Mutating an antibody against type-1 fimbrial protein subunit A

The target is type-1 fimbrial protein subunit A from Burkholderiaceae: MYVTLTDATNPGNTSKTLSLSKDSTAGGVGLQILKDDEVLGYGPESAAIGNTNQWLGGSVAQGAAGMTIPLRARYVQTSPRITSGTANAIANFTMSYQ

The starting antibody Fv, its heavy and light chains each numbered sequentially, is: VH: QVQLQESGPGLVAPSQSLSITCTVSGFSLTTRSINWVRQPPGKGLEWLGMIRSDGSTNYNSALKSRLSISKDNSKSQVFLKMNSLHTDDTARYYCARNSDSYPAYWGQGTTVTVSS VL: DIVLTQSPASLSASVGETVTITCRASGNIHGDLAWYQQKQGKSPQLLVYYASNLADGVPSRFSGSGSGTQYSLKINSLQPDDFGSYYCQHVLNNPYTFGGGTKLEIK

Computed backbone of the complex, before any changes:
């Protein structure tokens, strides 16, 4: 099973930094989502094969109840100055069975 | 302690193949990506490729036809193979583990000389 | 492929001076840029990641900045241990190319 993440606030984003939602009040920061020790990038909201920044989520064994994909999130500085506030972000994920 | 160590042949003749082994410790290859980077004498760093935790690979497009990266998770080893060597392939070869997508932990490198 | 162009290729400076090294990308890399220091005969060491974030253990006199296609590494109050070569690298997409390097020499 393959996964593509999409930046819901900025769907054209193909970088590795997720945009803060428009109601966020913090400045100079973005969010990153990590799988293992690898920062994930963003791509189209599509189940197509070969999407930009598409990654392998894993395989579901026959008869398994499901799968777990552990992810981490962190802040990253995007400007020379950071201002405090709320920092919310939304990523959509699209699964592709290949 | 995160450690990486490269082991290679030292001297190789032109047109032959290069094989270098990166032996790692202090982390699992099932959760971390490994880069290969080379540096010709007196020159800059050249990214060669990487292998991810899931075994997927990316290669430098100029070298892709000659490169192969593989690994053995149970032995904590990553392998670089380069075919059809030229004298221009003389370099110090490094393996490096990612942290947050950047090669952050580097081996000491191994020198490979391609010469008749 | 995204090409990173570093300038200057070499730079001479004295202890205590402030220097700036630049890295220009051939396309927008969205801050997915790192800086490395390499002292002669040693492996590279990560200094800065995601354009402006200092790696652990790196002195605060180092700083990274930039966005889009233009990025800089600034070293305030140079110390003897800072002389060596500096490289930028992007991790936006394959291939994860390095810049050509900047050699910083003591004057």
């Amino acid at each position: 099973m393959y996964v593509t993440l999409t930046d819901a606030t900025n769907p054209g984003n193909t970088s590795k930094t997720l945009s803060l939602s428009k109601d966020s009040t913090a400045g100079g920061v973005g969010l990153q989502i990590l799988k293992d020790d690898e920062v994930l990038g963003y791509g189209p909201e599509s189940a197509a094969i070969g999407n930009t920044n598409q990654w392998l989520g894993g395989s579901v064994a026959q008869g398994a109840a499901g799968m777990t994909i552990p992810l981490r999130a962190r802040y990253v500085q995007t400007s020379p100055r950071i201002t405090s506030g709320t920092a919310n972000a939304i990523a959509n994920f699209t699964m592709s069975y290949q | 302690q995160v450690q990486l160590q490269e082991s290679g042949p030292g001297l190789v003749a032109p047109s032959q193949s290069l094989s270098i082994t990166c032996t790692v410790s202090g982390f699992s290859l099932t959760t971390r990506s490994i880069n290969w980077v080379r540096q010709p004498p007196g020159k800059g760093l050249e990214w060669l490729g990487m292998i991810r935790s899931d075994g997927s690979t990316n290669y430098n497009s100029a070298l892709k036809s000659r490169l192969s990266i593989s690994k053995d998770n149970s032995k904590s080893q990553v392998f670089l193979k380069m075919n059809s060597l030229h004298t221009d392939d003389t370099a110090r070869y490094y393996c490096a583990r990612n942290s947050d997508s950047y090669p952050a932990y580097w081996g000491q490198g191994t020198t490979v000389t391609v010469s008749s | 492929d995204i090409v990173l162009t570093q300038s200057p290729a070499s730079l001479s400076a004295s202890v205590g001076e402030t220097v700036t090294i630049t890295c220009r990308a051939s396309g927008n890399i969205h801050g997915d840029l790192a800086w490395y220091q390499q002292k002669q005969g040693k492996s590279p060491q990560l200094l800065v990641y995601y354009a402006s974030n200092l790696a652990d253990g790196v002195p605060s006199r180092f700083s990274g900045s930039g966005s889009g296609t233009q990025y800089s590494l600034k070293i305030n109050s140079l110390q003897p241990d800072d002389f060596g070569s500096y490289y930028c690298q992007h991790v936006l997409n394959n291939p994860y190319t390095f810049g050509g390097g900047t050699k910083l020499e003591i004057k």

All structures and outcomes here come from computed models of the binding interface, not from measurements.

1. What happens when heavy D54Y and light D32S are made together? Result: The calculation strongly disfavors the pair. In the starting design, our first reference, heavy D54 rests against target L56 and light D32 against target K16. The mutant has no reliable predicted binding position, so neither mutation can be singled out.

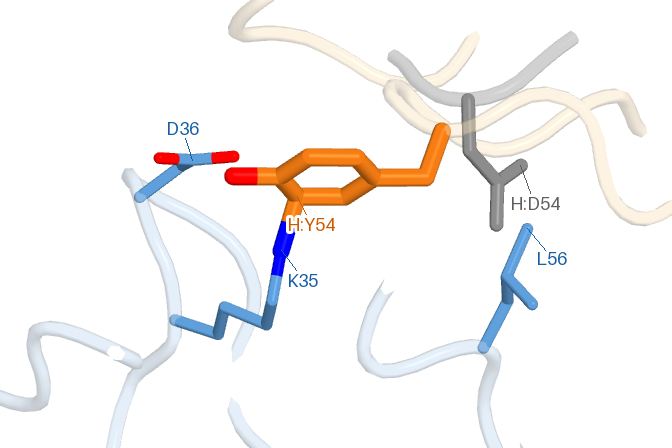
Heavy D54Y near target K35, D36 and L56, with the old side chain gray, the new one orange and target residues blue. The close-ups each come from a single predicted structure, whose polar contacts are dashed; the discussion ignores those that don't recur across predictions.

2. How does heavy S101R, in CDR-H3, fare? Result: It is strongly disfavored. The serine hydrogen-bonds to the backbone of target V39, whereas with arginine the model cannot settle on a complex. A long side chain may not fit so near the target's main chain.

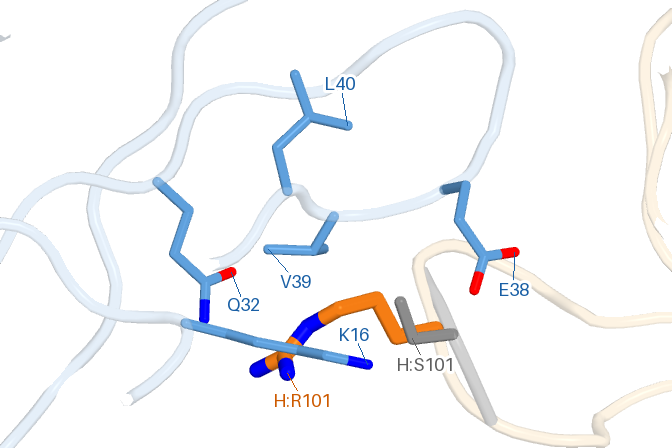
Heavy S101R, overlaid on the earlier pose, near target K16, E38 and V39.

3. What about heavy S53R with heavy S101V? Result: The calculation disfavors this combination. Both mutations remove a hydroxyl from a hydrogen-bonding position, heavy S53 facing target D36 and heavy S101 the target V39 backbone. The mutant's placement is uncertain, and either loss could matter.

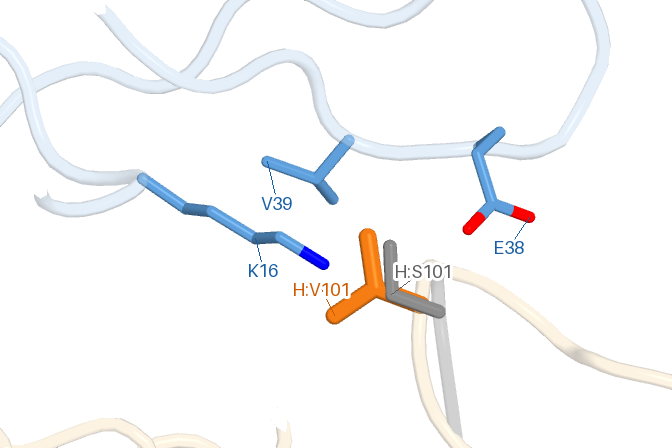
Heavy S101V, overlaid on the earlier pose, near target K16, E38 and V39.

4. Does light D32E, in CDR-L1, make a difference? Result: It is favored and becomes the reference. Glutamate keeps the contact with target K16 and adds a hydrogen bond to target Q32. Its extra methylene probably lets the same charge reach a partner that aspartate cannot.

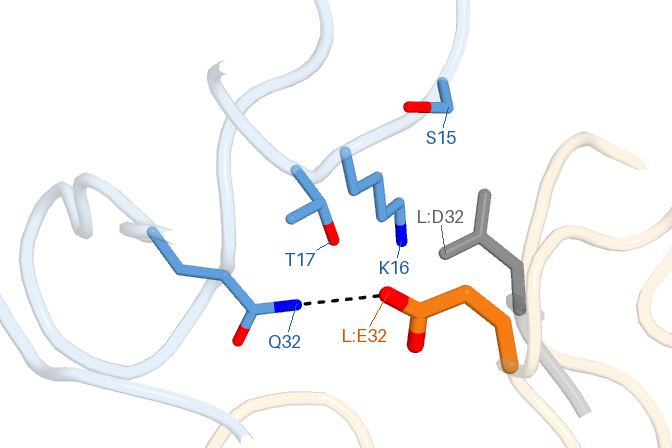
Light D32E near target S15, K16, T17 and Q32.

5. What does heavy S33K do in CDR-H1? Result: This mutation is strongly disfavored. The serine hydrogen-bonds to target D37 and E38, using its backbone as well for D37. Lysine complements those acids in charge, yet no dependable complex emerges, suggesting that fit matters more here.

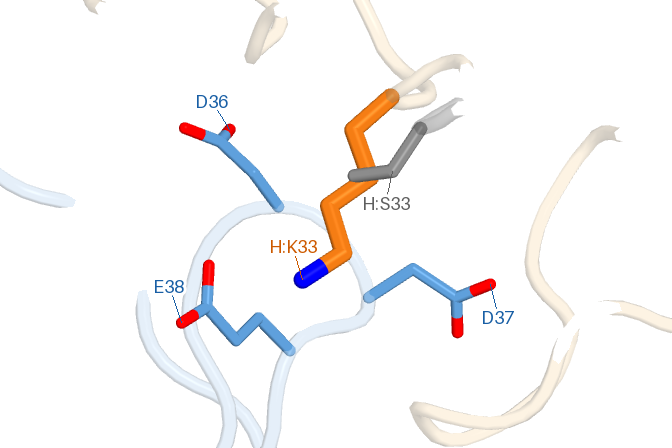
Heavy S33K near target D36, D37 and E38.

6. How do heavy T31V and R32N fare together? Result: The calculation favors them, and both join the reference. Heavy position 31 only grazes target D36 and D37, before and after. Heavy R32 lies against target D37, while asparagine hydrogen-bonds to it, and heavy S53 now nestles against target D36. The shorter amide may seat the loop better, though the pairing leaves credit unassigned.

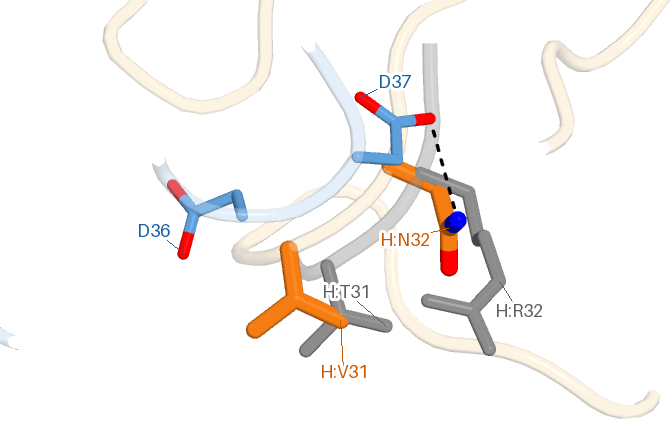
Heavy R32N and T31V near target D36 and D37.

7. What follows from heavy S33A plus heavy S53D? Result: The pair is strongly disfavored, and no trustworthy complex is predicted. Alanine lacks the hydroxyl that heavy S33 offers target D37 and E38, while aspartate puts a negative charge where heavy S53 bonds to target D36. Lost bonds, repulsion or both may be responsible.

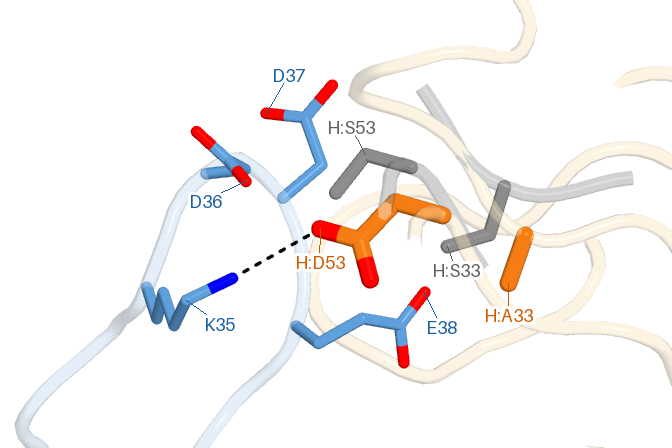
Heavy S53D and S33A near target K35, D36, D37 and E38.

8. What is the effect of light H30K? Result: It is disfavored by the calculation. Like histidine, lysine touches target S15, and it adds a hydrogen bond to target T14. Light S52 and N53 also gain bonds to the target Q77 backbone. However, light E32 loses its bond to target Q32, and heavy D54 a salt bridge to target K35. These losses appear to outweigh the gains.

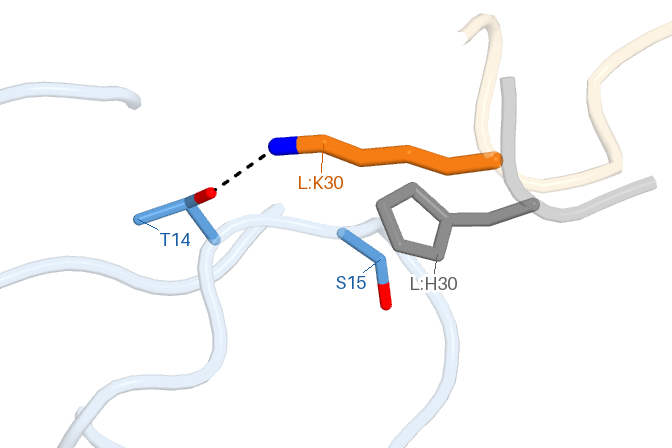
Light H30K near target T14 and S15.

9. How does heavy S53Y, in CDR-H2, turn out? Result: The calculation strongly disfavors it. Serine sits snugly against target D36 and hydrogen-bonds to it, but the tyrosine mutant cannot be placed with confidence. Tyrosine also has a hydroxyl, though its ring probably carries that group too far out.

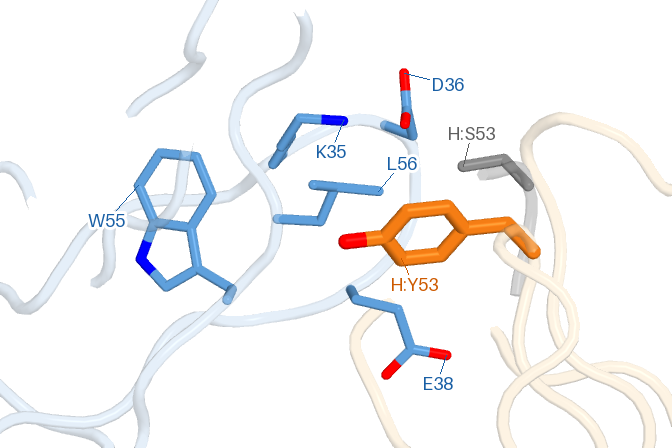
Heavy S53Y near target K35, D36, E38, W55 and L56.

10. What happens with light Y50D, in CDR-L2? Result: This round's mutation is strongly disfavored. Tyrosine leans on target V76 and hydrogen-bonds to target T17. Aspartate still touches V76 but trades the T17 bond for a salt bridge to target R74, while light E32 switches from target Q32 to the target K16 backbone. A small charged group is probably a poor replacement for a ring beside valine.

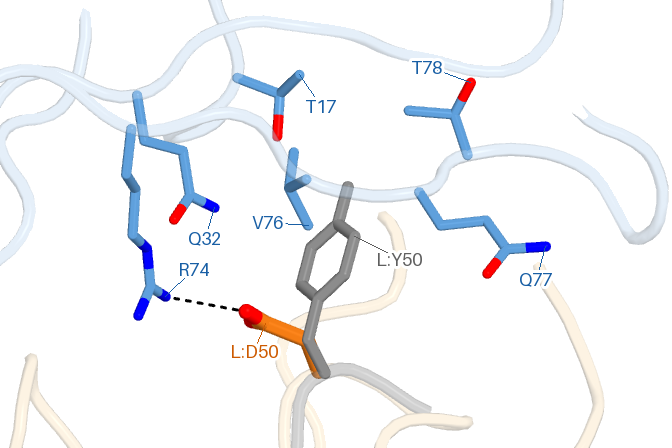
Light Y50D near target T17, Q32, R74 and V76.

11. What about heavy S33H with light H30Q? Result: Together they are strongly disfavored. The reference has heavy S33 bonded to target D37 and E38, and light H30 against target S15, while the mutant's position is unresolved. Crowding at heavy 33 would fit round 5, but the light mutation may contribute.

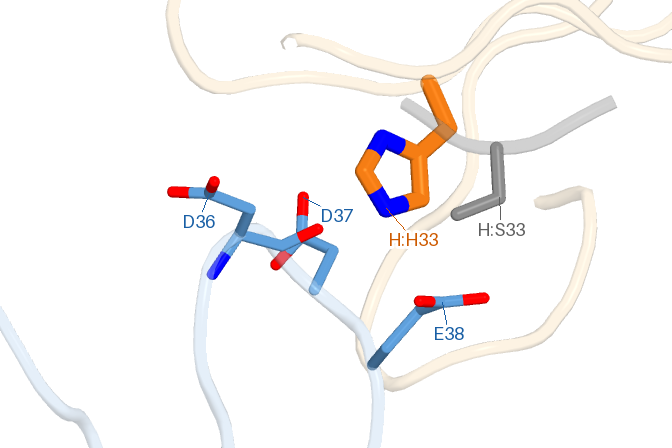
Heavy S33H near target D36, D37 and E38.

12. How does heavy N32L compare? Result: The calculation comes out strongly against it. Leucine touches target D37 but cannot make asparagine's side-chain hydrogen bond. Heavy S53 also loses its close fit with target D36, and heavy D54 its salt bridge to target K35. The sizes are similar, so polarity probably makes the difference.

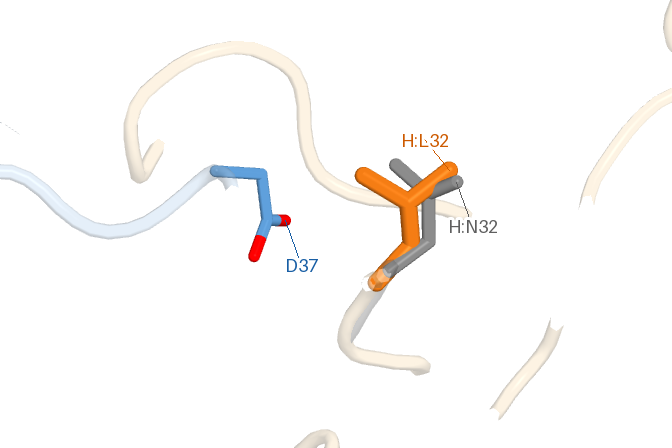
Heavy N32L near target D37.

13. What does light Y50F do? Result: It is favored and is carried forward. Phenylalanine gives up the hydrogen bond to target T17 but stays against target V76, and heavy D54 gains contact with target L56. Taken with round 10, this suggests that the ring is what counts and the hydroxyl is dispensable.

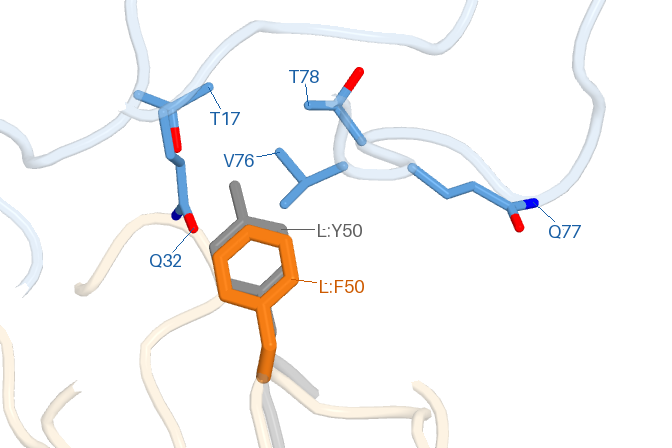
Light Y50F near target T17, Q32 and V76.

14. How do light H30Y and G31L fare together? Result: The calculation favors the pair, which enters the reference. Tyrosine takes over histidine's contact with target S15. Leucine reaches target T78, where glycine has no lasting contact. The added nonpolar surface plausibly helps, but neither mutation is tested alone.

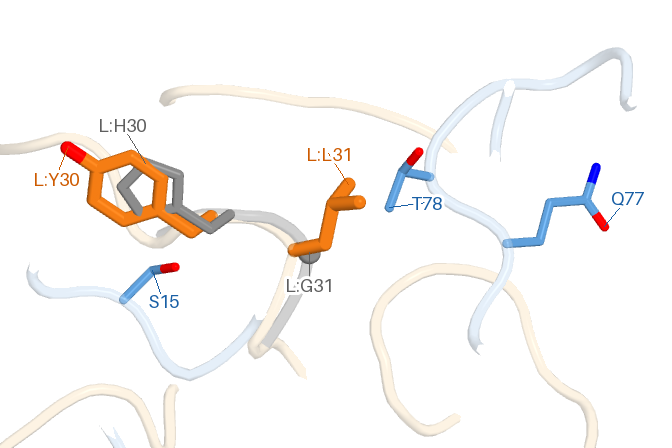
Light H30Y and G31L near target S15, Q77 and T78.

15. What comes of heavy N32K with light V91Y? Result: They are strongly disfavored. Lysine replaces asparagine's hydrogen bond to target D37 with a salt bridge, and light 91 keeps its backbone bond to target K16. New contacts form with target S15, K16 and V39, but heavy S33 loses its bonds to target D37 and heavy S53 its close fit with target D36. That disruption may be the cost, and either mutation could cause it.

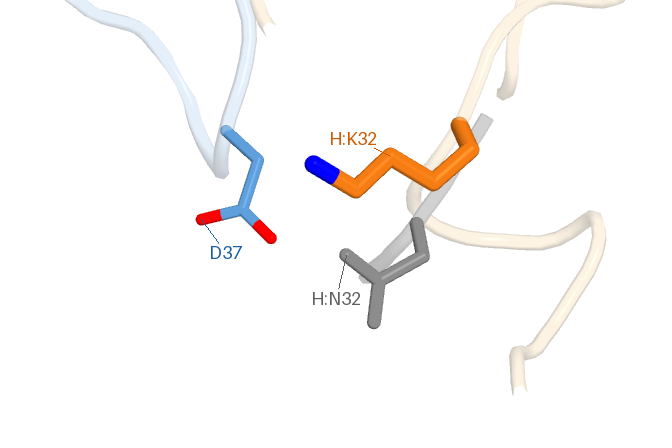
Heavy N32K near target D37.

16. Does heavy S33T change anything? Result: The calculation is essentially indifferent, so the reference keeps serine. Threonine preserves the hydrogen bonds to target D37 and E38 and fits closer against E38, while heavy D54 loses contact with target L56. A small hydroxyl side chain seems to suffice.

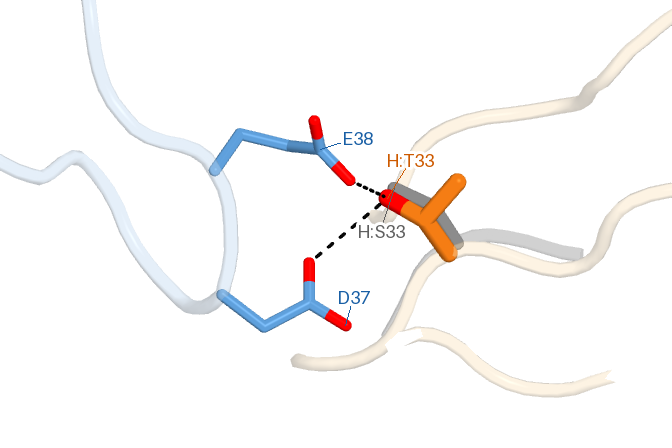
Heavy S33T near target D37 and E38.

The best design is the reference from round 14, which the calculation strongly favors over the start. It carries heavy T31V and R32N, and light H30Y, G31L, D32E and Y50F: VH: QVQLQESGPGLVAPSQSLSITCTVSGFSLTVNSINWVRQPPGKGLEWLGMIRSDGSTNYNSALKSRLSISKDNSKSQVFLKMNSLHTDDTARYYCARNSDSYPAYWGQGTTVTVSS VL: DIVLTQSPASLSASVGETVTITCRASGNIYLELAWYQQKQGKSPQLLVYFASNLADGVPSRFSGSGSGTQYSLKINSLQPDDFGSYYCQHVLNNPYTFGGGTKLEIK

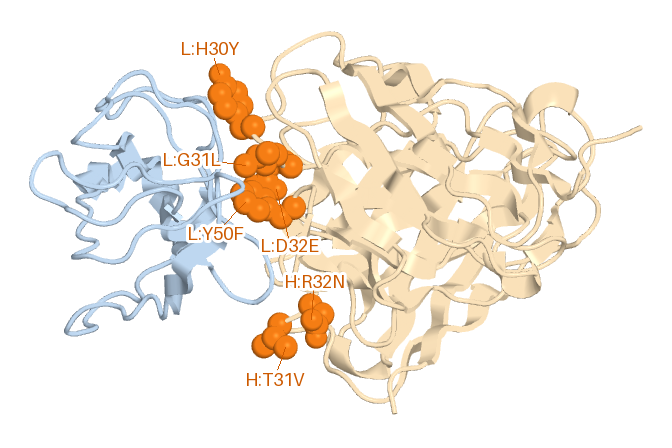
The final complex, with the target pale blue, the binder pale orange and side chains that differ from the start as orange spheres.

At the target's acidic D36, D37 and E38 loop, the predictions favor compact hydrogen-bonding side chains: asparagine at heavy 32, serine or threonine at heavy 33, and serine at heavy 53 and 101. Heavy N98, which bonds to target E38, and heavy D100, which forms salt bridges to target R72 and R74, also carry the modelled interface, though neither is varied.

On the light chain, the predictions favor glutamate at 32 to reach target Q32, phenylalanine at 50 against target V76, and tyrosine at 30 together with leucine at 31, against target S15 and T78.

They argue against bulky replacements for the heavy-chain serines, leucine at heavy 32, lysine at light 30 and aspartate at light 50. Charge matching alone is a poor guide: every round that places a new lysine or arginine by the acidic loop is disfavored, and a new salt bridge can accompany the loss of neighboring hydrogen bonds.